# Editing an antibody Fv against a Geomicrobium regulatory protein

The surface covered by the binder was a patch of loops and adjoining helix and strand segments, rich in lysine and arginine, on a regulatory protein from an unclassified Geomicrobium. The binder was an antibody Fv. All structures and changes in binding were computed by a model, not measured.

Target sequence: MNDKPTNIGFGNIVPGERIISIVHADSAPTKRIVQESKERKMCIDATNGRKTRSIILMDSNHVVLSAIHLRRSAIVLAMNKENI

Starting design: VH: EVQLQESGPSLVKPSQTLSLTCSVTGDSVDSGTWNWIRKFPGNKLEYMGYISFDDNTKYNPSLESRISITRDTSKNQYYLQLNSVTTEDTATYFCARENSDSALDYWGQGTTLTVSS VL: QAVVTQESALTTSPGETVTLTCRSSTGAITEDDEINWVQEKPDHLFTGLIGGENIRVPGVPARFSGSLIGDKAALTITGAQTEDEAIYFCALEIGDLWVFGGGTKLTVL

Predicted starting complex, target first:
Amino acid sequence: MNDKPTNIGFGNIVPGERIISIVHADSAPTKRIVQESKERKMCIDATNGRKTRSIILMDSNHVVLSAIHLRRSAIVLAMNKENI
Amino acid sequence: EVQLQESGPSLVKPSQTLSLTCSVTGDSVDSGTWNWIRKFPGNKLEYMGYISFDDNTKYNPSLESRISITRDTSKNQYYLQLNSVTTEDTATYFCARENSDSALDYWGQGTTLTVSS
Amino acid sequence: QAVVTQESALTTSPGETVTLTCRSSTGAITEDDEINWVQEKPDHLFTGLIGGENIRVPGVPARFSGSLIGDKAALTITGAQTEDEAIYFCALEIGDLWVFGGGTKLTVL
Repeated sequence: MNDKPTNIGFGNIVPGERIISIVHADSAPTKRIVQESKERKMCIDATNGRKTRSIILMDSNHVVLSAIHLRRSAIVLAMNKENI
Repeated sequence: EVQLQESGPSLVKPSQTLSLTCSVTGDSVDSGTWNWIRKFPGNKLEYMGYISFDDNTKYNPSLESRISITRDTSKNQYYLQLNSVTTEDTATYFCARENSDSALDYWGQGTTLTVSS
Repeated sequence: QAVVTQESALTTSPGETVTLTCRSSTGAITEDDEINWVQEKPDHLFTGLIGGENIRVPGVPARFSGSLIGDKAALTITGAQTEDEAIYFCALEIGDLWVFGGGTKLTVL
């Protein structure tokens, strides 16, 4: 698995190896995760005012809101090419 | 099976407020993105706006001063409110689901609204 | 103000391949764009065919496919059938909002 910077939109980047999971933003289970992260001041909004399309869970327990669709994320694209 | 159904008045007078309901079965409005689209006489579609799972809304700029989209997750419904209607708001109104691939995959049957004195 | 343009009408025959196009006034449609193709049959029966990056909606017949051709989005029906006679709308996502084209009336005879 490559440790590469992952683009999360609008010039924002996270270290790819620090990502635990990326999920679709529009599912009911992620609503609670986002709410709890905001209460703990652990929510990073990287959407630049656009629709949240994916939620990135970091190993630091930060939750990052991204306007990038899950199917377009750099990690998902790398996994599809390598069948992993 | 996912089904959407619009309900509301078929006739309103100019300057009144239009209120429409979309009833959803087979899916939950507590997740996903839920849209309103209208079709004018003459076959033109206009996208009106959406409400998402987290109550985020965004509206067509041409309607932004008059439109409101809300939802009630306990009834599994979402709503369109359009204030200060004119005869130019005469159209068939549709609710539609947007799936995770951004497809407007399921639509209601449409409800026709006439704005007339 | 973006304008999405489609052919007003096309005619085909059963078994033929037909391609409908969708053009944006804002520039070339590329793989970075989100596209919708929807079908309208009589009595306001709308169904989604294609979304996102030309992804077919589950259950839509395989004869329907989306692609990019030059600067345009395209919907191809390979082996058109009489029940494919309908109006086809494309839409482009701009600023989180969909912009519909004028629709193409497809006649199959």

Numbering is sequential along each chain. Binder residues are marked heavy or light, and unmarked residues belong to the target.

## Step 1

Grafting heavy Y50→L and heavy E98→P onto the starting design greatly loosened its predicted grip. Both original residues had engaged target K51: heavy Y50 in CDR-H2 lay against it, and heavy E98 in CDR-H3 formed a salt bridge. The variant could not be placed reliably, so its contacts were unknown. Depriving one lysine of both an aromatic neighbour and a countercharge was a plausible cause.

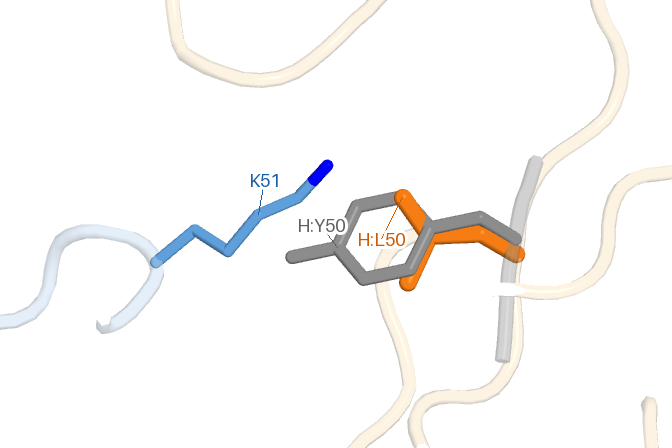
Heavy Y50→L near target K51, overlaid on the earlier pose, with the old side chain gray, the new one orange and target residues blue. In every panel, a dashed line is a polar contact in that particular model; the text follows the consensus of the predictions, so the two can differ.

## Step 2

Following heavy D30→L and heavy T33→W in CDR-H1, the target was predicted to be bound less well than by the running best. The leucine traded a salt bridge with K31 for a backbone hydrogen bond with A28, while the tryptophan pressed against D26 and K51, where threonine had only grazed K51. The pose shifted, and light E34 lost its salt bridges to R71 and R72. The added packing apparently did not repay the lost charge pairs.

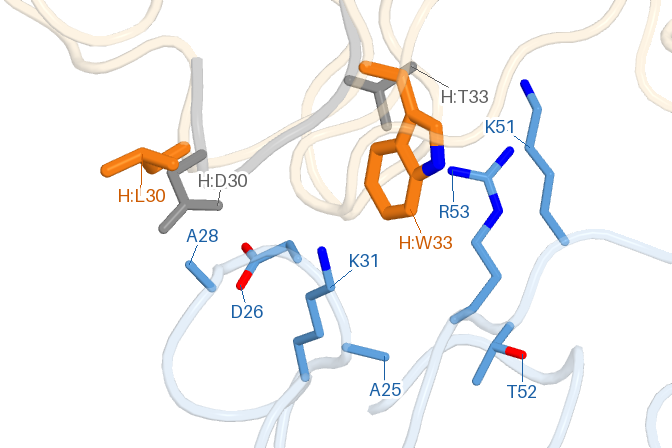
Heavy T33→W and heavy D30→L with target D26, A28, K31 and K51.

## Step 3

Modelled binding after heavy Y50→L, heavy S100→G and heavy S102→N was worse than that of the running best. In CDR-H3, heavy S100 had rested on H24, and heavy S102 had brushed H69 and R71. No dependable pose emerged. The recurrence of heavy Y50→L suggested that the ring beside K51 mattered, although that edit was never tested alone.

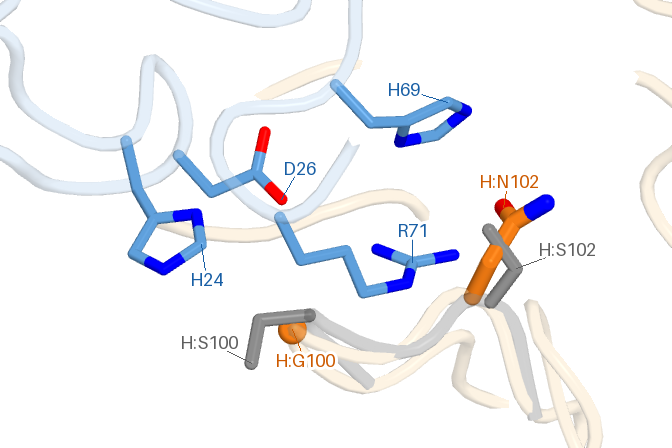
Heavy S100→G and heavy S102→N with target H24, D26, H69 and R71.

## Step 4

Assessed for binding, the variant with heavy G32→T and light D96→G was predicted to hold the target less strongly than the running best. Light D96 in CDR-L3 had packed against R50 and K51, hydrogen-bonded to the K51 backbone and paired with R53; glycine kept only glancing contacts. Heavy T32 lacked the earlier backbone hydrogen bond with D26. Either loss could have outweighed the bonds gained elsewhere.

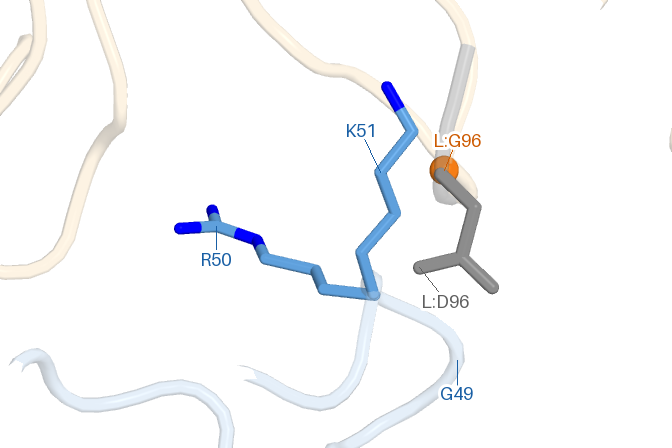
Light D96→G with target G49, R50 and K51, the old binder overlaid on the new pose.

## Step 5

In terms of predicted binding, light G52→Y and light E93→L made the binder inferior to the running best. In CDR-L2, where glycine had scarcely reached R71, tyrosine packed against H69 and R72 and hydrogen-bonded to R72. However, the CDR-L3 leucine gave up a salt bridge with R53, and light E34 paired with R53 instead of R71 and R72. Poorer charge compensation of these arginines may have been the cost.

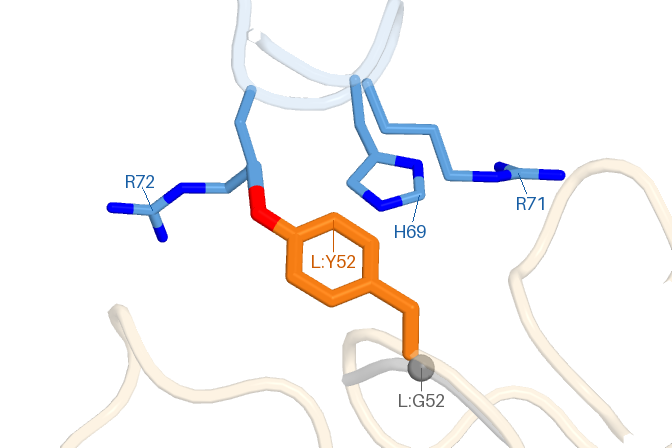
Light G52→Y with target H69, R71 and R72.

## Step 6

When heavy S31→A and heavy S100→E were introduced, computed binding stayed about the same. The CDR-H1 alanine only skimmed S27, against which serine had packed. The glutamate kept the contact with H24 but lay near the like-charged D26, which may explain why extra negative charge brought no evident benefit. The edits were not retained.

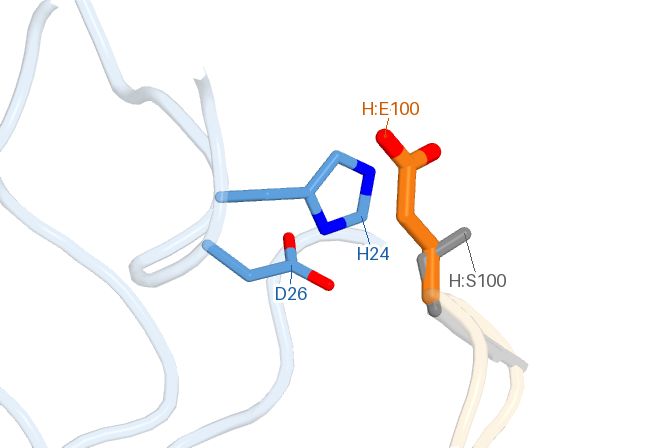
Heavy S100→E with target H24 and D26.

## Step 7

Grafting heavy F53→M and heavy S100→A onto the running best left its modelled grip essentially unchanged. Heavy F53 in CDR-H2 had covered A25 and D26, whereas the flexible methionine reached A25, T52, I55 and L65. Heavy A100 exchanged packing on H24 for backbone hydrogen bonds to D26 and H69. Gains and losses elsewhere appeared to cancel, and neither edit was kept.

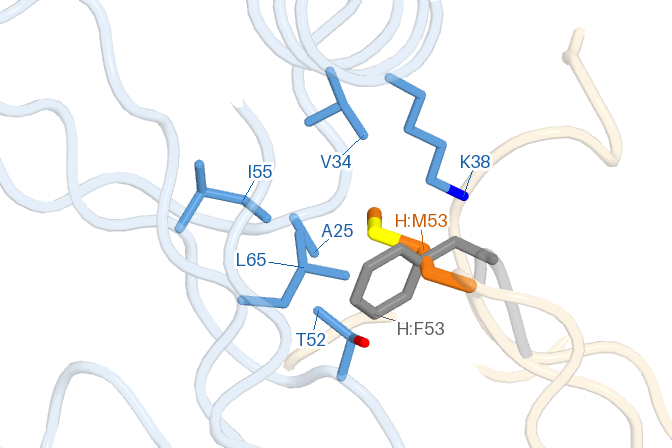
Heavy F53→M with target A25, T52, I55 and L65, the old binder overlaid on the new pose.

## Step 8

Following heavy S100→N and light G95→I, the target was expected to be bound about as well as by the running best. Asparagine sat against H24 as serine had, and the CDR-L3 isoleucine turned a marginal contact with R50 into packing. That added surface seemed to count for little, and the starting design remained the running best.

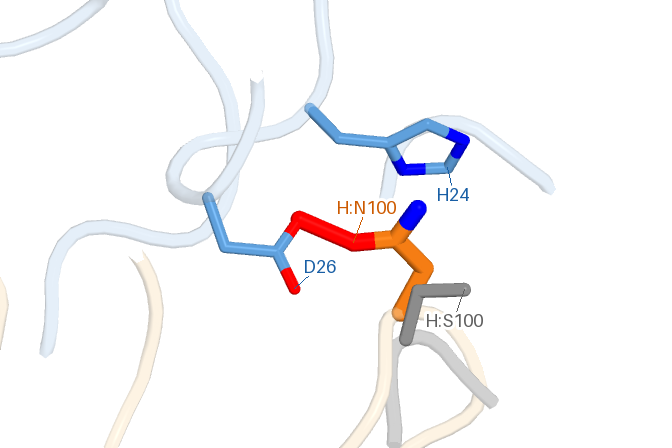
Heavy S100→N with target H24 and D26.

## Step 9

Predicted binding after heavy F53→W and light E53→M was better than that of the running best. Tryptophan kept the contacts with A25 and D26, reached K31 and hydrogen-bonded to the A25 backbone, which a phenylalanine ring cannot do. Heavy S102 gained a hydrogen bond to H69. Light M53 in CDR-L2 lost the salt bridge with R72 and made no lasting contact, so tryptophan was the likelier contributor, though it was not isolated. Both edits were carried forward.

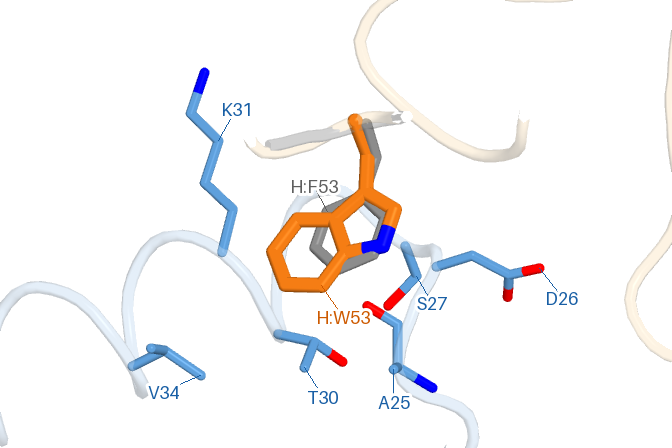
Heavy F53→W with target A25, D26 and K31.

## Step 10

On assessment, the variant with heavy G32→K, heavy D101→E and light G95→E was computed to bind more strongly than the running best. Heavy K32 preserved the backbone hydrogen bond with D26, and heavy E101 in CDR-H3 preserved the salt bridge with R71. Light E95 packed against R50, which glycine had only grazed, while heavy W53 lost its bond to A25. These contacts did not clearly explain the gain, although placing lysine near D26 and glutamate near R50 may have improved charge matching. All three edits were kept.

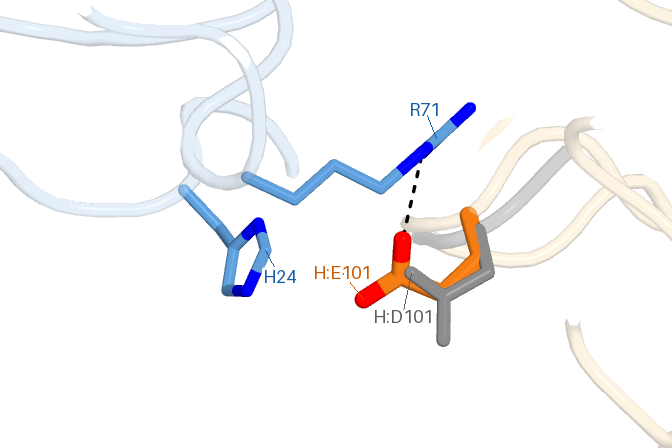
Heavy D101→E with target H24 and R71.

## Step 11

In terms of modelled binding, heavy W53→Y, heavy A103→G and light E34→F made the binder far inferior to the running best. Tyrosine retained most of the tryptophan's packing and hydrogen-bonded to A25 and K31, and heavy position 103 had no stable contact before or after. Light F34 in CDR-L1 lay against H69 and R71 but could not replace the salt bridges to R71 and R72. Heavy E101 also lost its bridge to R71, making unpaired arginines the likeliest explanation.

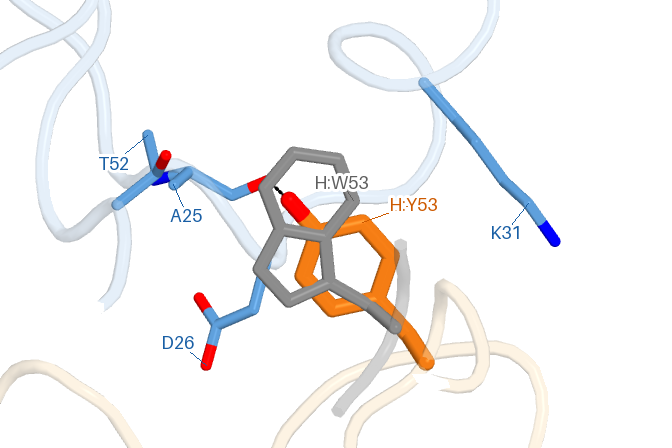
Heavy W53→Y with target A25, D26, K31 and T52.

## Step 12

When heavy N56→D and heavy A103→G were introduced, predicted binding improved. Neither original residue had a persistent contact; afterwards, the CDR-H2 aspartate just reached K51 and the CDR-H3 glycine still had none. Nearby, heavy K32 settled against D26, heavy W53 exchanged D26 for T30, and heavy S100 hydrogen-bonded to H24. The benefit was possibly indirect, through longer-range attraction or loop adjustment. Both edits were carried forward, and the result argued against the glycine alone causing the loss in step 11.

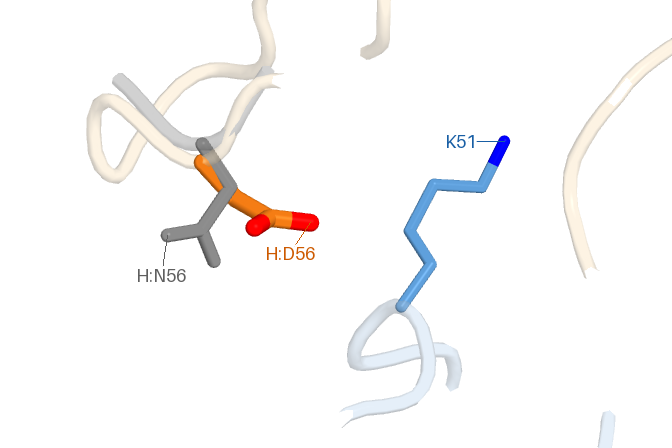
Heavy N56→D with target K51.

## Step 13

Grafting heavy W53→T, heavy K58→L and light E31→I onto the running best loosened its computed grip. Heavy W53 had by then spanned A25, T30, K31, V34 and T52 and regained its bond to A25; the small threonine merely brushed A25. Heavy L58 in CDR-H2 lost a hydrogen bond to the G49 backbone, whereas light I31 in CDR-L1 kept its backbone bond to R72. The contacts thus pointed to the heavy-chain edits.

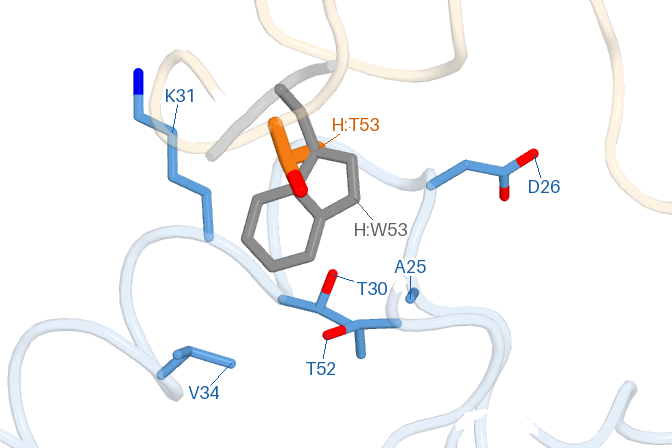
Heavy W53→T with target A25, T30, K31, V34 and T52.

## Step 14

Following the reversions heavy W53→F and heavy E101→D, together with light E34→D, the target was predicted to be bound less well than by the running best. Both shortened acids kept their salt bridges, though heavy D101 no longer packed against H24 and light D34 met H69 through a hydrogen bond instead of packing. Phenylalanine covered only A25 and D26, without a hydrogen bond. With the charge pairs intact, reduced packing was a probable cause.

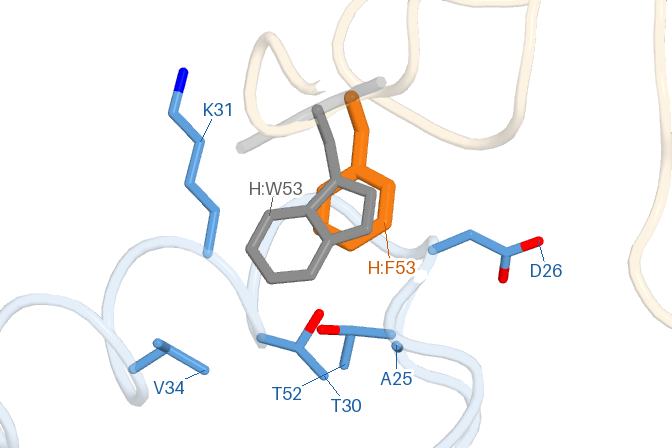
Heavy W53→F with target A25, D26, T30, K31, V34 and T52.

## Step 15

Expected binding after heavy N99→P and light D96→K was worse than that of the running best. The CDR-H3 proline touched D26 as lightly as asparagine had. Light K96 still lay along G49, R50 and K51, but the salt bridge with R53 disappeared and the pose shifted. A positive charge presumably suited this basic loop poorly, even though heavy E98 took up R53.

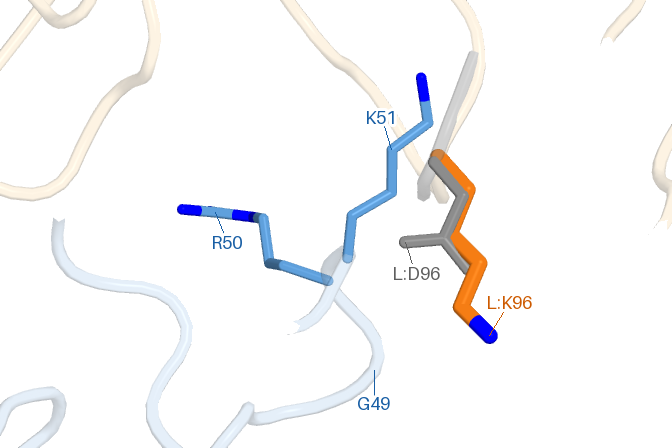
Light D96→K with target G49, R50 and K51, the old binder overlaid on the new pose.

## Step 16

When its binding was assessed, the variant with light I55→G and light D96→S was predicted to bind far less strongly than the running best. Glycine removed most of the packing of light I55, in CDR-L2, against R71. Serine hydrogen-bonded to the backbone of G49 and K51 but offered no charge to R53. The pose moved, and heavy D30 lost its salt bridge with K31. Weakening two separate anchors may account for the size of the drop.

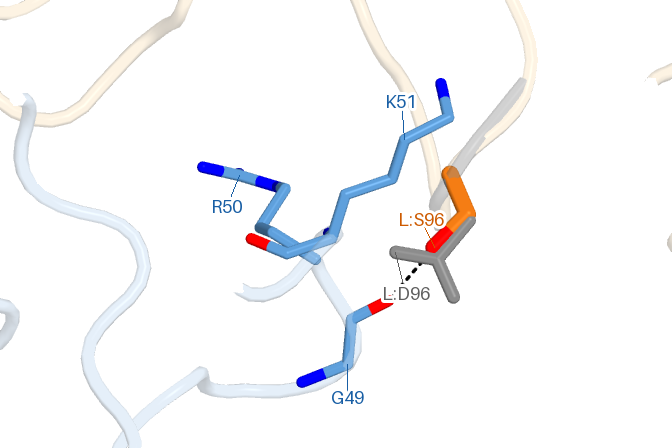
Light D96→S with target G49, R50 and K51, the old binder overlaid on the new pose.

## Final design

The overall best design came from step 12. It carried heavy G32→K, F53→W, N56→D, D101→E and A103→G, with light E53→M and G95→E. It was predicted to bind far better than the starting design, through a confidently modelled interface.

Final sequence: VH: EVQLQESGPSLVKPSQTLSLTCSVTGDSVDSKTWNWIRKFPGNKLEYMGYISWDDDTKYNPSLESRISITRDTSKNQYYLQLNSVTTEDTATYFCARENSESGLDYWGQGTTLTVSS VL: QAVVTQESALTTSPGETVTLTCRSSTGAITEDDEINWVQEKPDHLFTGLIGGMNIRVPGVPARFSGSLIGDKAALTITGAQTEDEAIYFCALEIEDLWVFGGGTKLTVL

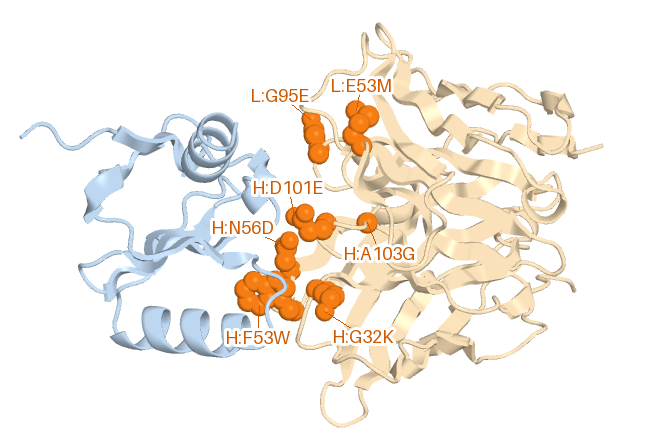
The final complex, with the target pale blue, the binder pale orange and side chains that differ from the start as orange spheres.

## What the target wanted from a binder

The predictions favored acidic side chains facing the target's basic residues: heavy D30 at K31, heavy E98 at K51, heavy E101 at R71, light E34 at R71 and R72, light E95 beside R50, and light E93 and D96 at R53. Near the acidic D26, lysine fitted at heavy position 32, while heavy position 100 tolerated several side chains.

For packing, they favored tryptophan at heavy position 53, with its broad ring and hydrogen-bond donor, alongside heavy Y50 on K51 and light I55 on R71. They disfavored shrinking these residues, neutralizing or reversing light D96, and replacing the acids at heavy 30, light 34 or light 93 with hydrophobic groups, although the acid at light 53 was dispensable. Because every step combined edits, these preferences for individual positions remained inferences.